# Antibody mutations at the interface with a DUF493 protein

The target is a DUF493 domain-containing protein from Campylobacterota: MGCNNRSAVVQMEEEYMTLIIEYKDKEDRAVICDEIGKVEEEFGVHPEVMHKRNPNGGGSFTIEFADEIYVHSRIPGEFIEKVLNDLEIEQCDER

Starting antibody Fv (each chain numbered sequentially; H: marks heavy-chain residues, L: light-chain residues, and target residues have no prefix): VH: EVQLVESGGGLIQPGGSLRLSCAASGLTGKNYAMSWVRQAPGKGLEWVSVIMYISSTDYADSVKGRFTISRDNSKNTLYLQMNSLRAEDTAVYYCARGERLGSSWGQGTLVTVSS VL: DIQMTQSPSSLSASVGDRVTITCQASQDIDLGINWYQQKPGKAPKLLIYDDIKRYTGVPSRFSGSGSGTDFTFTISSLQPEDIATYYCQQTDSFPYTFGQGTRLEIK

Folding the sequences together gives this model.
Amino acid sequence: MGCNNRSAVVQMEEEYMTLIIEYKDKEDRAVICDEIGKVEEEFGVHPEVMHKRNPNGGGSFTIEFADEIYVHSRIPGEFIEKVLNDLEIEQCDER
Amino acid sequence: EVQLVESGGGLIQPGGSLRLSCAASGLTGKNYAMSWVRQAPGKGLEWVSVIMYISSTDYADSVKGRFTISRDNSKNTLYLQMNSLRAEDTAVYYCARGERLGSSWGQGTLVTVSS
Amino acid sequence: DIQMTQSPSSLSASVGDRVTITCQASQDIDLGINWYQQKPGKAPKLLIYDDIKRYTGVPSRFSGSGSGTDFTFTISSLQPEDIATYYCQQTDSFPYTFGQGTRLEIK
């Protein structure tokens, strides 16, 4: 097992940031859900979050920092870094 | 204070098309996710579609491939393009702020699909 | 898709009664549910979110409870102005489905 069941994509633009986390089973879903809630509470922010379950048991969370209050703020980057670090999401090692 | 006003509803024959609009005002930042929710006469609520600011979208299975949600952020306006309309699409269509939390709703616009 | 089965479909009660409405989800709910009040000709009004949290300005007689697949909405002492249809909604996974509604009337 060279990679965990979780992967993520970060999009960074001048006026918004997006974190997309993909998972493959409901155990990871629960862990990611709890993490998002914890970091929201820690930072005092509630970005837009879209969640979708796939039929195969996997799914995705999309977290979007697009409100004007985030322009020139370090909060989106710090939020995303905290979530990825706590969930131990890294690129798989190349073969 | 958020105010949402829908328009574009009306009477249309099956197979026809309509475009609904939702004008939003009072939104700080203008960058919230927006949704369409419908209610057939005498029936319950159905969440139809969602669009996030950065153009991620999703749809209820019953409308997928026929309806298209979009937004024009310069006009603070949300749209629902409805094609290939069917009798079961007859409903009051509400726009709402947020993808999950329906704290702000418009008054709705009636779409009637009938021969 | 997650289905929400709401009970009862309709209910009559007297002013001052405790009213209980239930919703059952077809799958466990992780991200919570909402409860709405809808009066005829009006848009729905959010009362409870995240299972138990009252929205701003909602009277304390309205409450929510439950977890997993079983959720309950309670009006502790029914008032005349509470005549409405009530809906639950799962907010876990799109499409964010609603229960079929409970019509509440005063005897």

All structures here are computer models, and the effects on binding are predicted from them rather than measured.

## 1. L:Y96Q

L:Y96, in CDR-L3, only grazes target V49, M50 and H51. What happens when it becomes glutamine?

Result: The modelled interaction gets stronger, and this design becomes the parent sequence. L:Q96 makes no lasting target contact, but H:E99 now meets E48 and L:K53 forms a salt bridge with E41. Removing a bulky, little-used ring may let the surrounding loops settle.

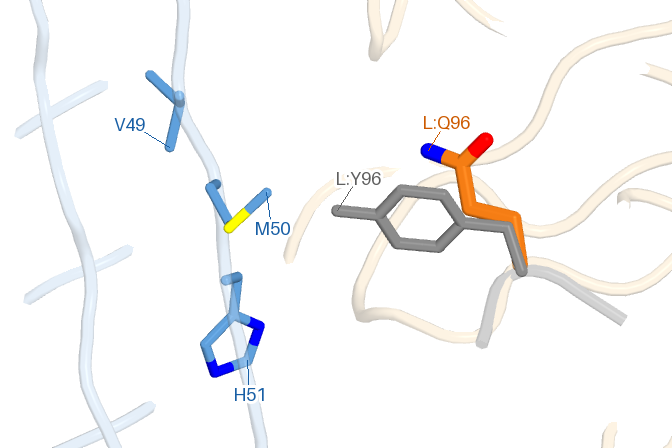
L:Y96Q beside target V49, M50 and H51, with the old side chain gray, the new one orange and target residues blue. The close-ups each come from a single predicted structure, whose polar contacts are dashed; only those that persist from model to model count as bonds in the text.

## 2. H:M52K, H:I54N and L:D30A

In CDR-H2, H:M52 lies against target E48, M50 and E64, and H:I54 against Y16 and E64. In CDR-L1, L:D30 pairs with R29 and touches C33. How do lysine, asparagine and alanine fare in their respective places?

Result: Predicted binding is far weaker, so the parent sequence stays. The antibody cannot be placed reliably, leaving its new contacts unknown. Losing hydrophobic packing together with a salt bridge is a plausible cause.

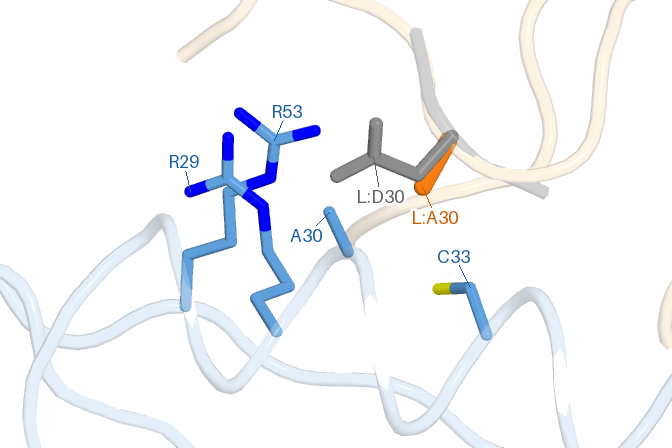
L:D30A, overlaid on the earlier design's pose, near target R29, A30, C33 and R53.

## 3. H:D58Y, H:G98S and L:D30Y

H:D58 in CDR-H2 rests against target K52, H:G98 in CDR-H3 skims E48, and L:D30 contacts R29 and C33. What follows from turning both aspartates into tyrosine and the glycine into serine?

Result: The combination is predicted to weaken binding and is dropped. H:Y58 loses K52, while H:S98 still only skims E48. L:Y30 lies against R29, A30 and C33 without the salt bridge. Neutral rings may suit these basic target residues less well than small acids do.

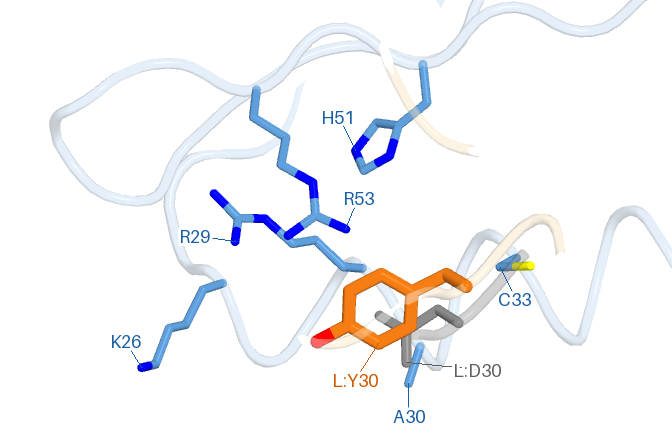
L:D30Y among target K26, R29, A30, C33, H51 and R53.

## 4. H:D58Q

H:D58 sits against target K52. What does the longer, uncharged glutamine do there?

Result: The modelled interaction gets weaker, and aspartate stays. H:Q58 touches both M50 and K52, so wider contact is no guarantee of improvement. Its extra length, with no charge to complement K52, may fit poorly.

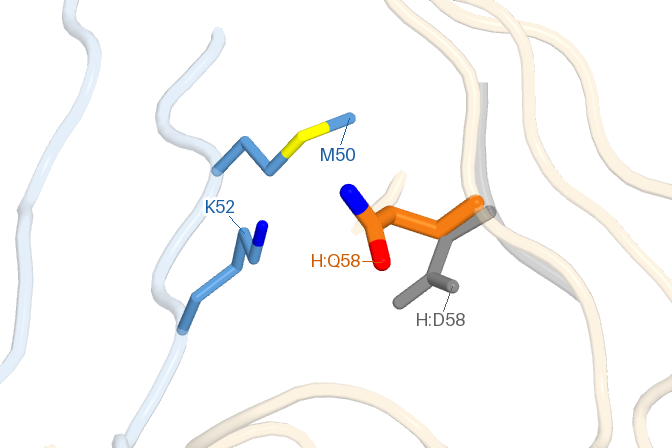
H:D58Q next to target M50 and K52.

## 5. L:L31K

L:L31, in CDR-L1, contacts target C33 and H51. How does lysine compare with this leucine?

Result: The mutation is predicted to strengthen binding and joins L:Y96Q in the parent sequence. L:K31 gives up H51, keeps C33 and forms a salt bridge with E40. Its hydrocarbon stem probably replaces some of the leucine's packing while its charged tip reaches the acid. Elsewhere, H:M52 gains V49 and framework residue L:I2 gains R53.

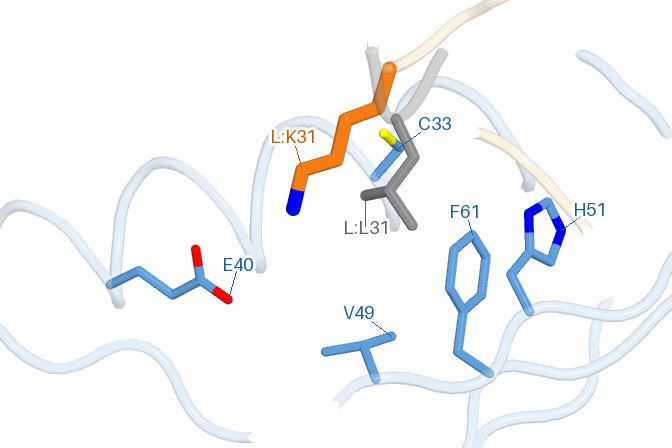
L:L31K with target C33, E40, V49, H51 and F61.

## 6. L:Q96W

L:Q96 has no persistent partner on the target. What is the effect of a tryptophan here?

Result: Computed binding weakens, so glutamine remains. L:W96 merely brushes V49, and the heavy chain loses contacts with V49, A66 and D67. As with the original tyrosine, a large ring here may disturb the fit elsewhere.

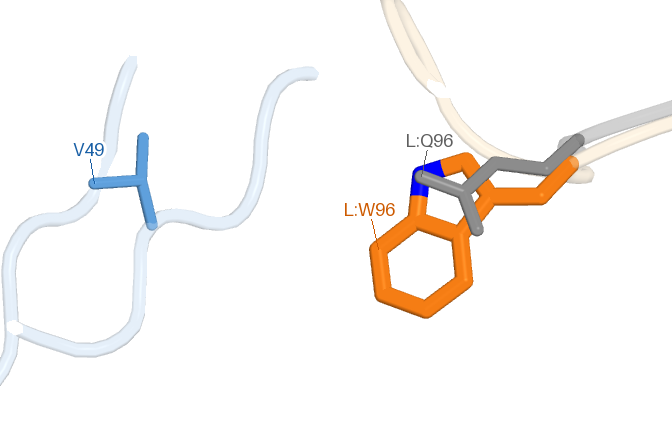
L:Q96W near target V49.

## 7. L:D30E

L:D30 forms a salt bridge with target R29 and lies against A30 and C33 on the same helix. Does lengthening it to glutamate matter?

Result: The modelled interaction is about the same, and the parent sequence keeps aspartate. L:E30 preserves the salt bridge and the helix contacts, suggesting that charge matters more here than exact length.

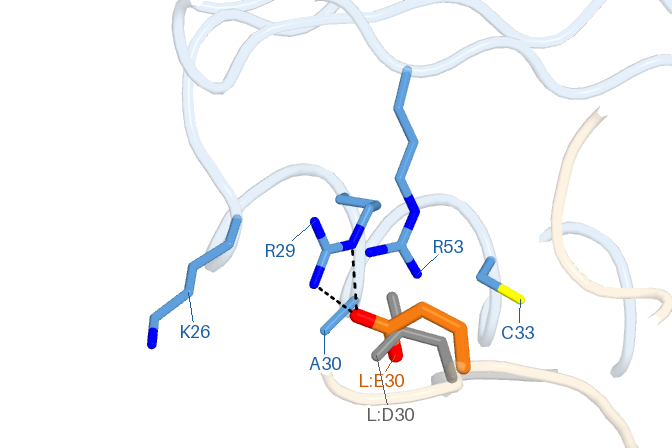
L:D30E alongside target K26, R29, A30, C33 and R53.

## 8. H:N31Q

H:N31, in CDR-H1, nestles against target A66 and D67 and hydrogen-bonds to both. What comes of extending it to glutamine?

Result: Predicted binding is essentially unchanged, and the mutation is not adopted. H:Q31 makes only glancing contact with A66 and D67, but a new backbone hydrogen bond between H:G29 and E68 may compensate.

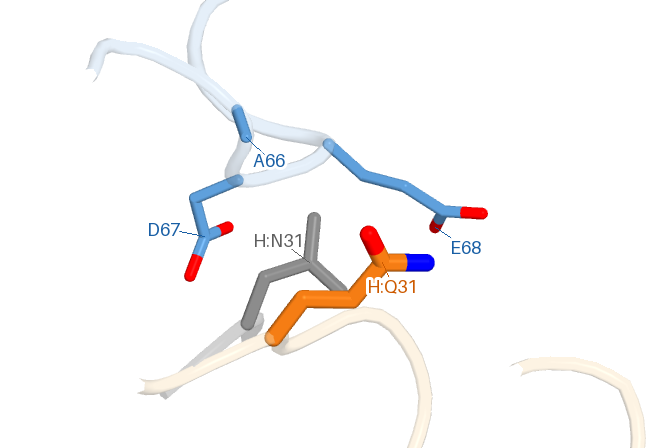
H:N31Q beside target A66, D67 and E68.

## 9. H:Y53D, L:D30R and L:K31I

H:Y53, in CDR-H2, touches target A66 and bonds through its backbone to E64. L:D30 and L:K31 form salt bridges with R29 and E40, respectively. What if these positions become aspartate, arginine and isoleucine?

Result: The modelled interaction gets much weaker, and none of the mutations is kept. H:D53 retains the tyrosine's contacts, L:R30 pairs with D34 instead of R29, and L:I31 holds C33 but loses E40. The lost salt bridges and the added acid near E64 could all contribute.

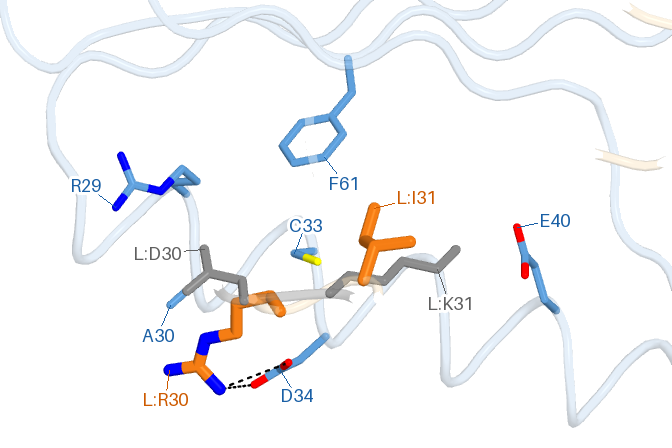
L:D30R and L:K31I with target R29, A30, C33, D34, E40 and F61.

## 10. H:N31L, L:K31R and L:K53N

H:N31 bonds to target A66 and D67, L:K31 reaches C33 and E40, and L:K53 in CDR-L2 now has no stable partner. How does the design respond to leucine, arginine and asparagine at these sites?

Result: Together they are predicted to weaken binding, leaving the parent sequence in place. Neither H:L31 nor L:N53 holds a target contact. L:R31 touches C33 and V49 but lacks the E40 salt bridge despite its positive charge. The missing polar contacts are a likely cause, though no single mutation can be blamed.

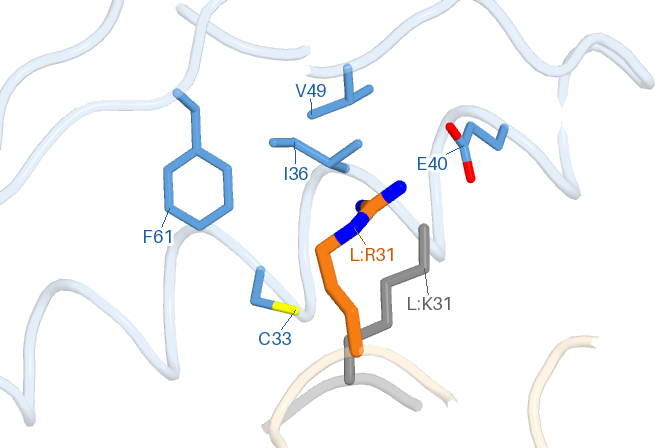
L:K31R among target C33, I36, E40, V49 and F61.

## 11. H:N31M

H:N31 hydrogen-bonds to the target loop at A66 and D67. What happens with methionine as the only mutation?

Result: Binding is expected to weaken, so the design is set aside. H:M31 disengages from the loop, and contacts of H:M52 with V49 and H:I54 with A66 disappear. New links from H:G29 to E68 and H:K30 to E15 apparently fall short of compensating. Since glutamine is tolerated, this position seems to prefer a polar side chain.

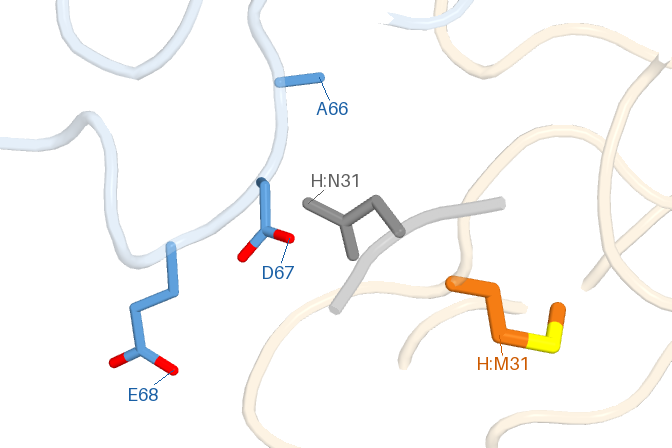
H:N31M near target A66, D67 and E68.

## 12. L:D92S

L:D92, in CDR-L3, hydrogen-bonds to target H51 and forms a salt bridge with R53. How does serine perform there?

Result: The modelled interaction gets weaker, and aspartate is retained. L:S92 keeps the backbone bond to H51 but loses the side-chain one, and it offers R53 only a hydrogen bond. Although L:D30 and L:S93 gain bonds to R53, a carboxylate that serves both H51 and R53 appears preferable.

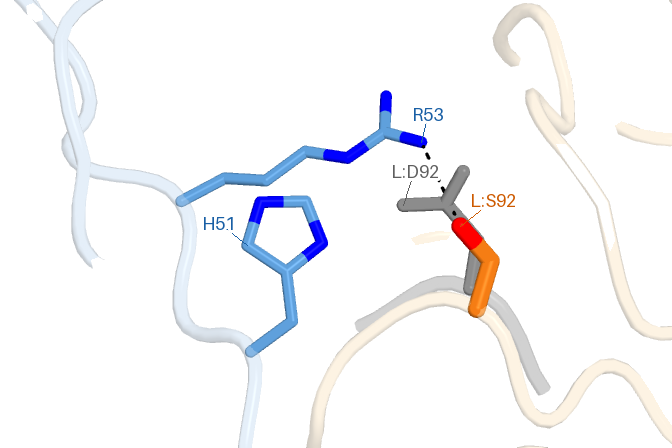
L:D92S facing target H51 and R53.

## 13. H:D58S

H:D58 still rests against target K52. What does shrinking it to serine do?

Result: Predicted binding holds about level, and the parent sequence is unchanged. H:S58 scarcely reaches M50 and K52. Because serine and glutamine both remove the charge, size may explain their different outcomes.

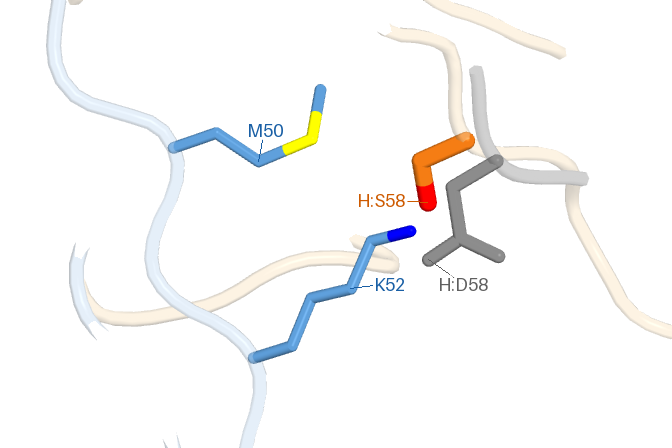
H:D58S beside target M50 and K52.

## 14. H:N31S, H:G98A and H:E99N

H:N31 bonds to target A66 and D67. In CDR-H3, H:G98 grazes E48 and H:E99 lies close to that same acid. What is the effect of serine, alanine and asparagine, respectively?

Result: The modelled interaction gets stronger, and all three mutations enter the parent sequence. H:S31 touches A66 and hydrogen-bonds to the backbone and side chain of D67, while H:G29 gains a backbone bond to E68. H:A98 has no lasting contact, and H:N99 only brushes E48. A closer polar fit at D67 and relief of repulsion at E48 are both plausible, but their shares cannot be separated.

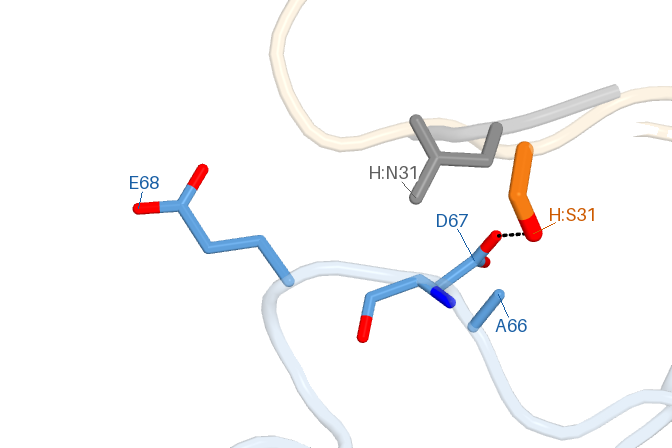
H:N31S with target A66, D67 and E68.

## 15. H:A33F

H:A33, in CDR-H1, hydrogen-bonds through its backbone to target E48. What happens when it becomes phenylalanine?

Result: This mutation is predicted to weaken binding and is discarded. H:F33 lies against E48, but the backbone bond goes, as do bonds from H:G29 to E68 and H:S31 to D67. The ring probably pushes the loop out of position.

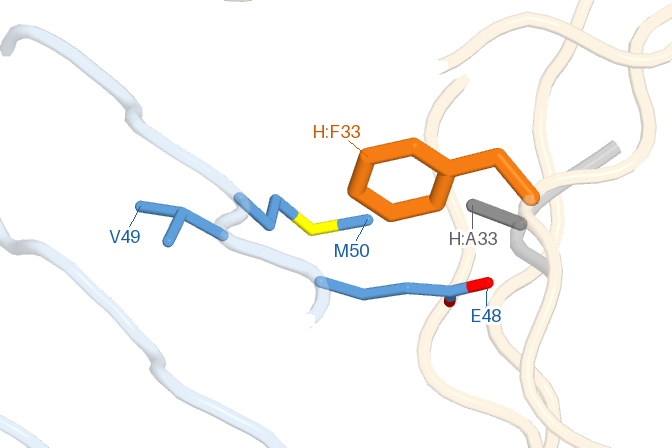
H:A33F next to target E48, V49 and M50.

## 16. H:D58Y

In the current parent sequence, H:D58 both touches target K52 and forms a salt bridge with it. How does tyrosine fare on its own?

Result: Computed binding gets weaker, so aspartate stays. H:Y58 keeps touching K52 but cannot form the salt bridge. With serine tolerated earlier, bulk may matter alongside the lost charge.

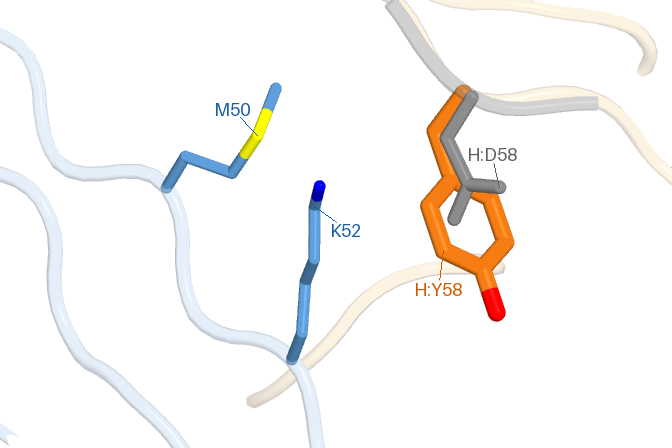
H:D58Y near target M50 and K52.

## 17. L:D30Y, L:S93N and L:Q96W

L:D30 pairs with target R29, L:S93 in CDR-L3 lies against H51 and R53, and L:Q96 has no regular contact. What follows from tyrosine, asparagine and tryptophan in their places?

Result: The modelled interaction gets far weaker, and the parent sequence stands. L:Y30 loses R29, L:N93 loses H51, and L:W96 finds no stable partner. The antibody shifts on the target, gaining some heavy-chain packing but breaking CDR-H1 backbone bonds to E48, D67 and E68. L:Q96W, unfavorable alone in design 6, probably contributes, as may the lost salt bridge.

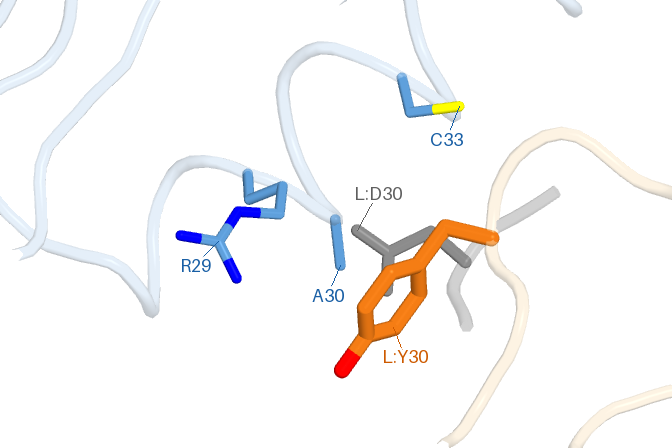
L:D30Y beside target R29, A30 and C33.

## What the target wants from a binder

Design 14 is the best overall, carrying H:N31S, H:G98A, H:E99N, L:L31K and L:Y96Q. It is predicted to bind far more strongly than the starting antibody, and its interface is modelled with confidence.

Its sequence is: VH: EVQLVESGGGLIQPGGSLRLSCAASGLTGKSYAMSWVRQAPGKGLEWVSVIMYISSTDYADSVKGRFTISRDNSKNTLYLQMNSLRAEDTAVYYCARANRLGSSWGQGTLVTVSS VL: DIQMTQSPSSLSASVGDRVTITCQASQDIDKGINWYQQKPGKAPKLLIYDDIKRYTGVPSRFSGSGSGTDFTFTISSLQPEDIATYYCQQTDSFPQTFGQGTRLEIK

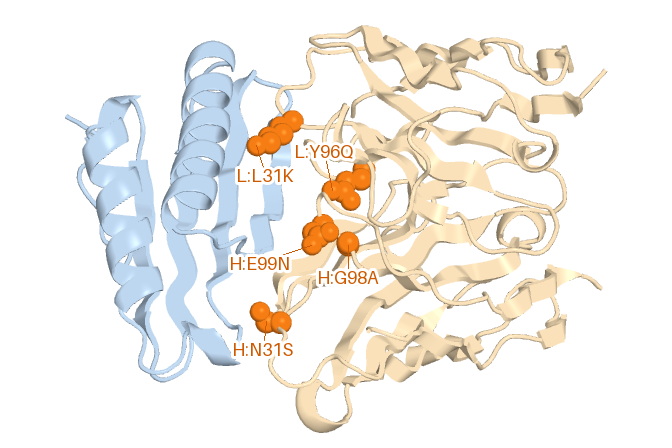
The whole final complex, with the target pale blue, the binder pale orange and side chains that differ from the start as orange spheres.

On the light chain, the predictions favor acids facing the target's arginines: aspartate or glutamate at L:30 for R29, and aspartate at L:92 for R53 and nearby H51. L:S93 and the backbone of L:F94 also hold H51. Lysine is favored at L:31, beside C33, although in the final model the salt bridge to E40 comes from H:R100.

On the heavy chain, they favor a polar residue such as serine or asparagine at H:31 for the A66–D67 loop, a small one at H:33, and a short one such as aspartate or serine at H:58. H:M52 and H:I54 supply hydrophobic packing across the target's strands and seem worth keeping, though they are mutated only in combination. Near E48, which pairs with H:R97, a neutral H:99 may be preferable to an acid.

The predictions argue against aromatic rings at H:33, H:58 and L:96, hydrophobic side chains at H:31, and combinations that strip the acid from L:30. Across this interface, matched charges and intact backbone hydrogen bonds appear to count for more than added bulk.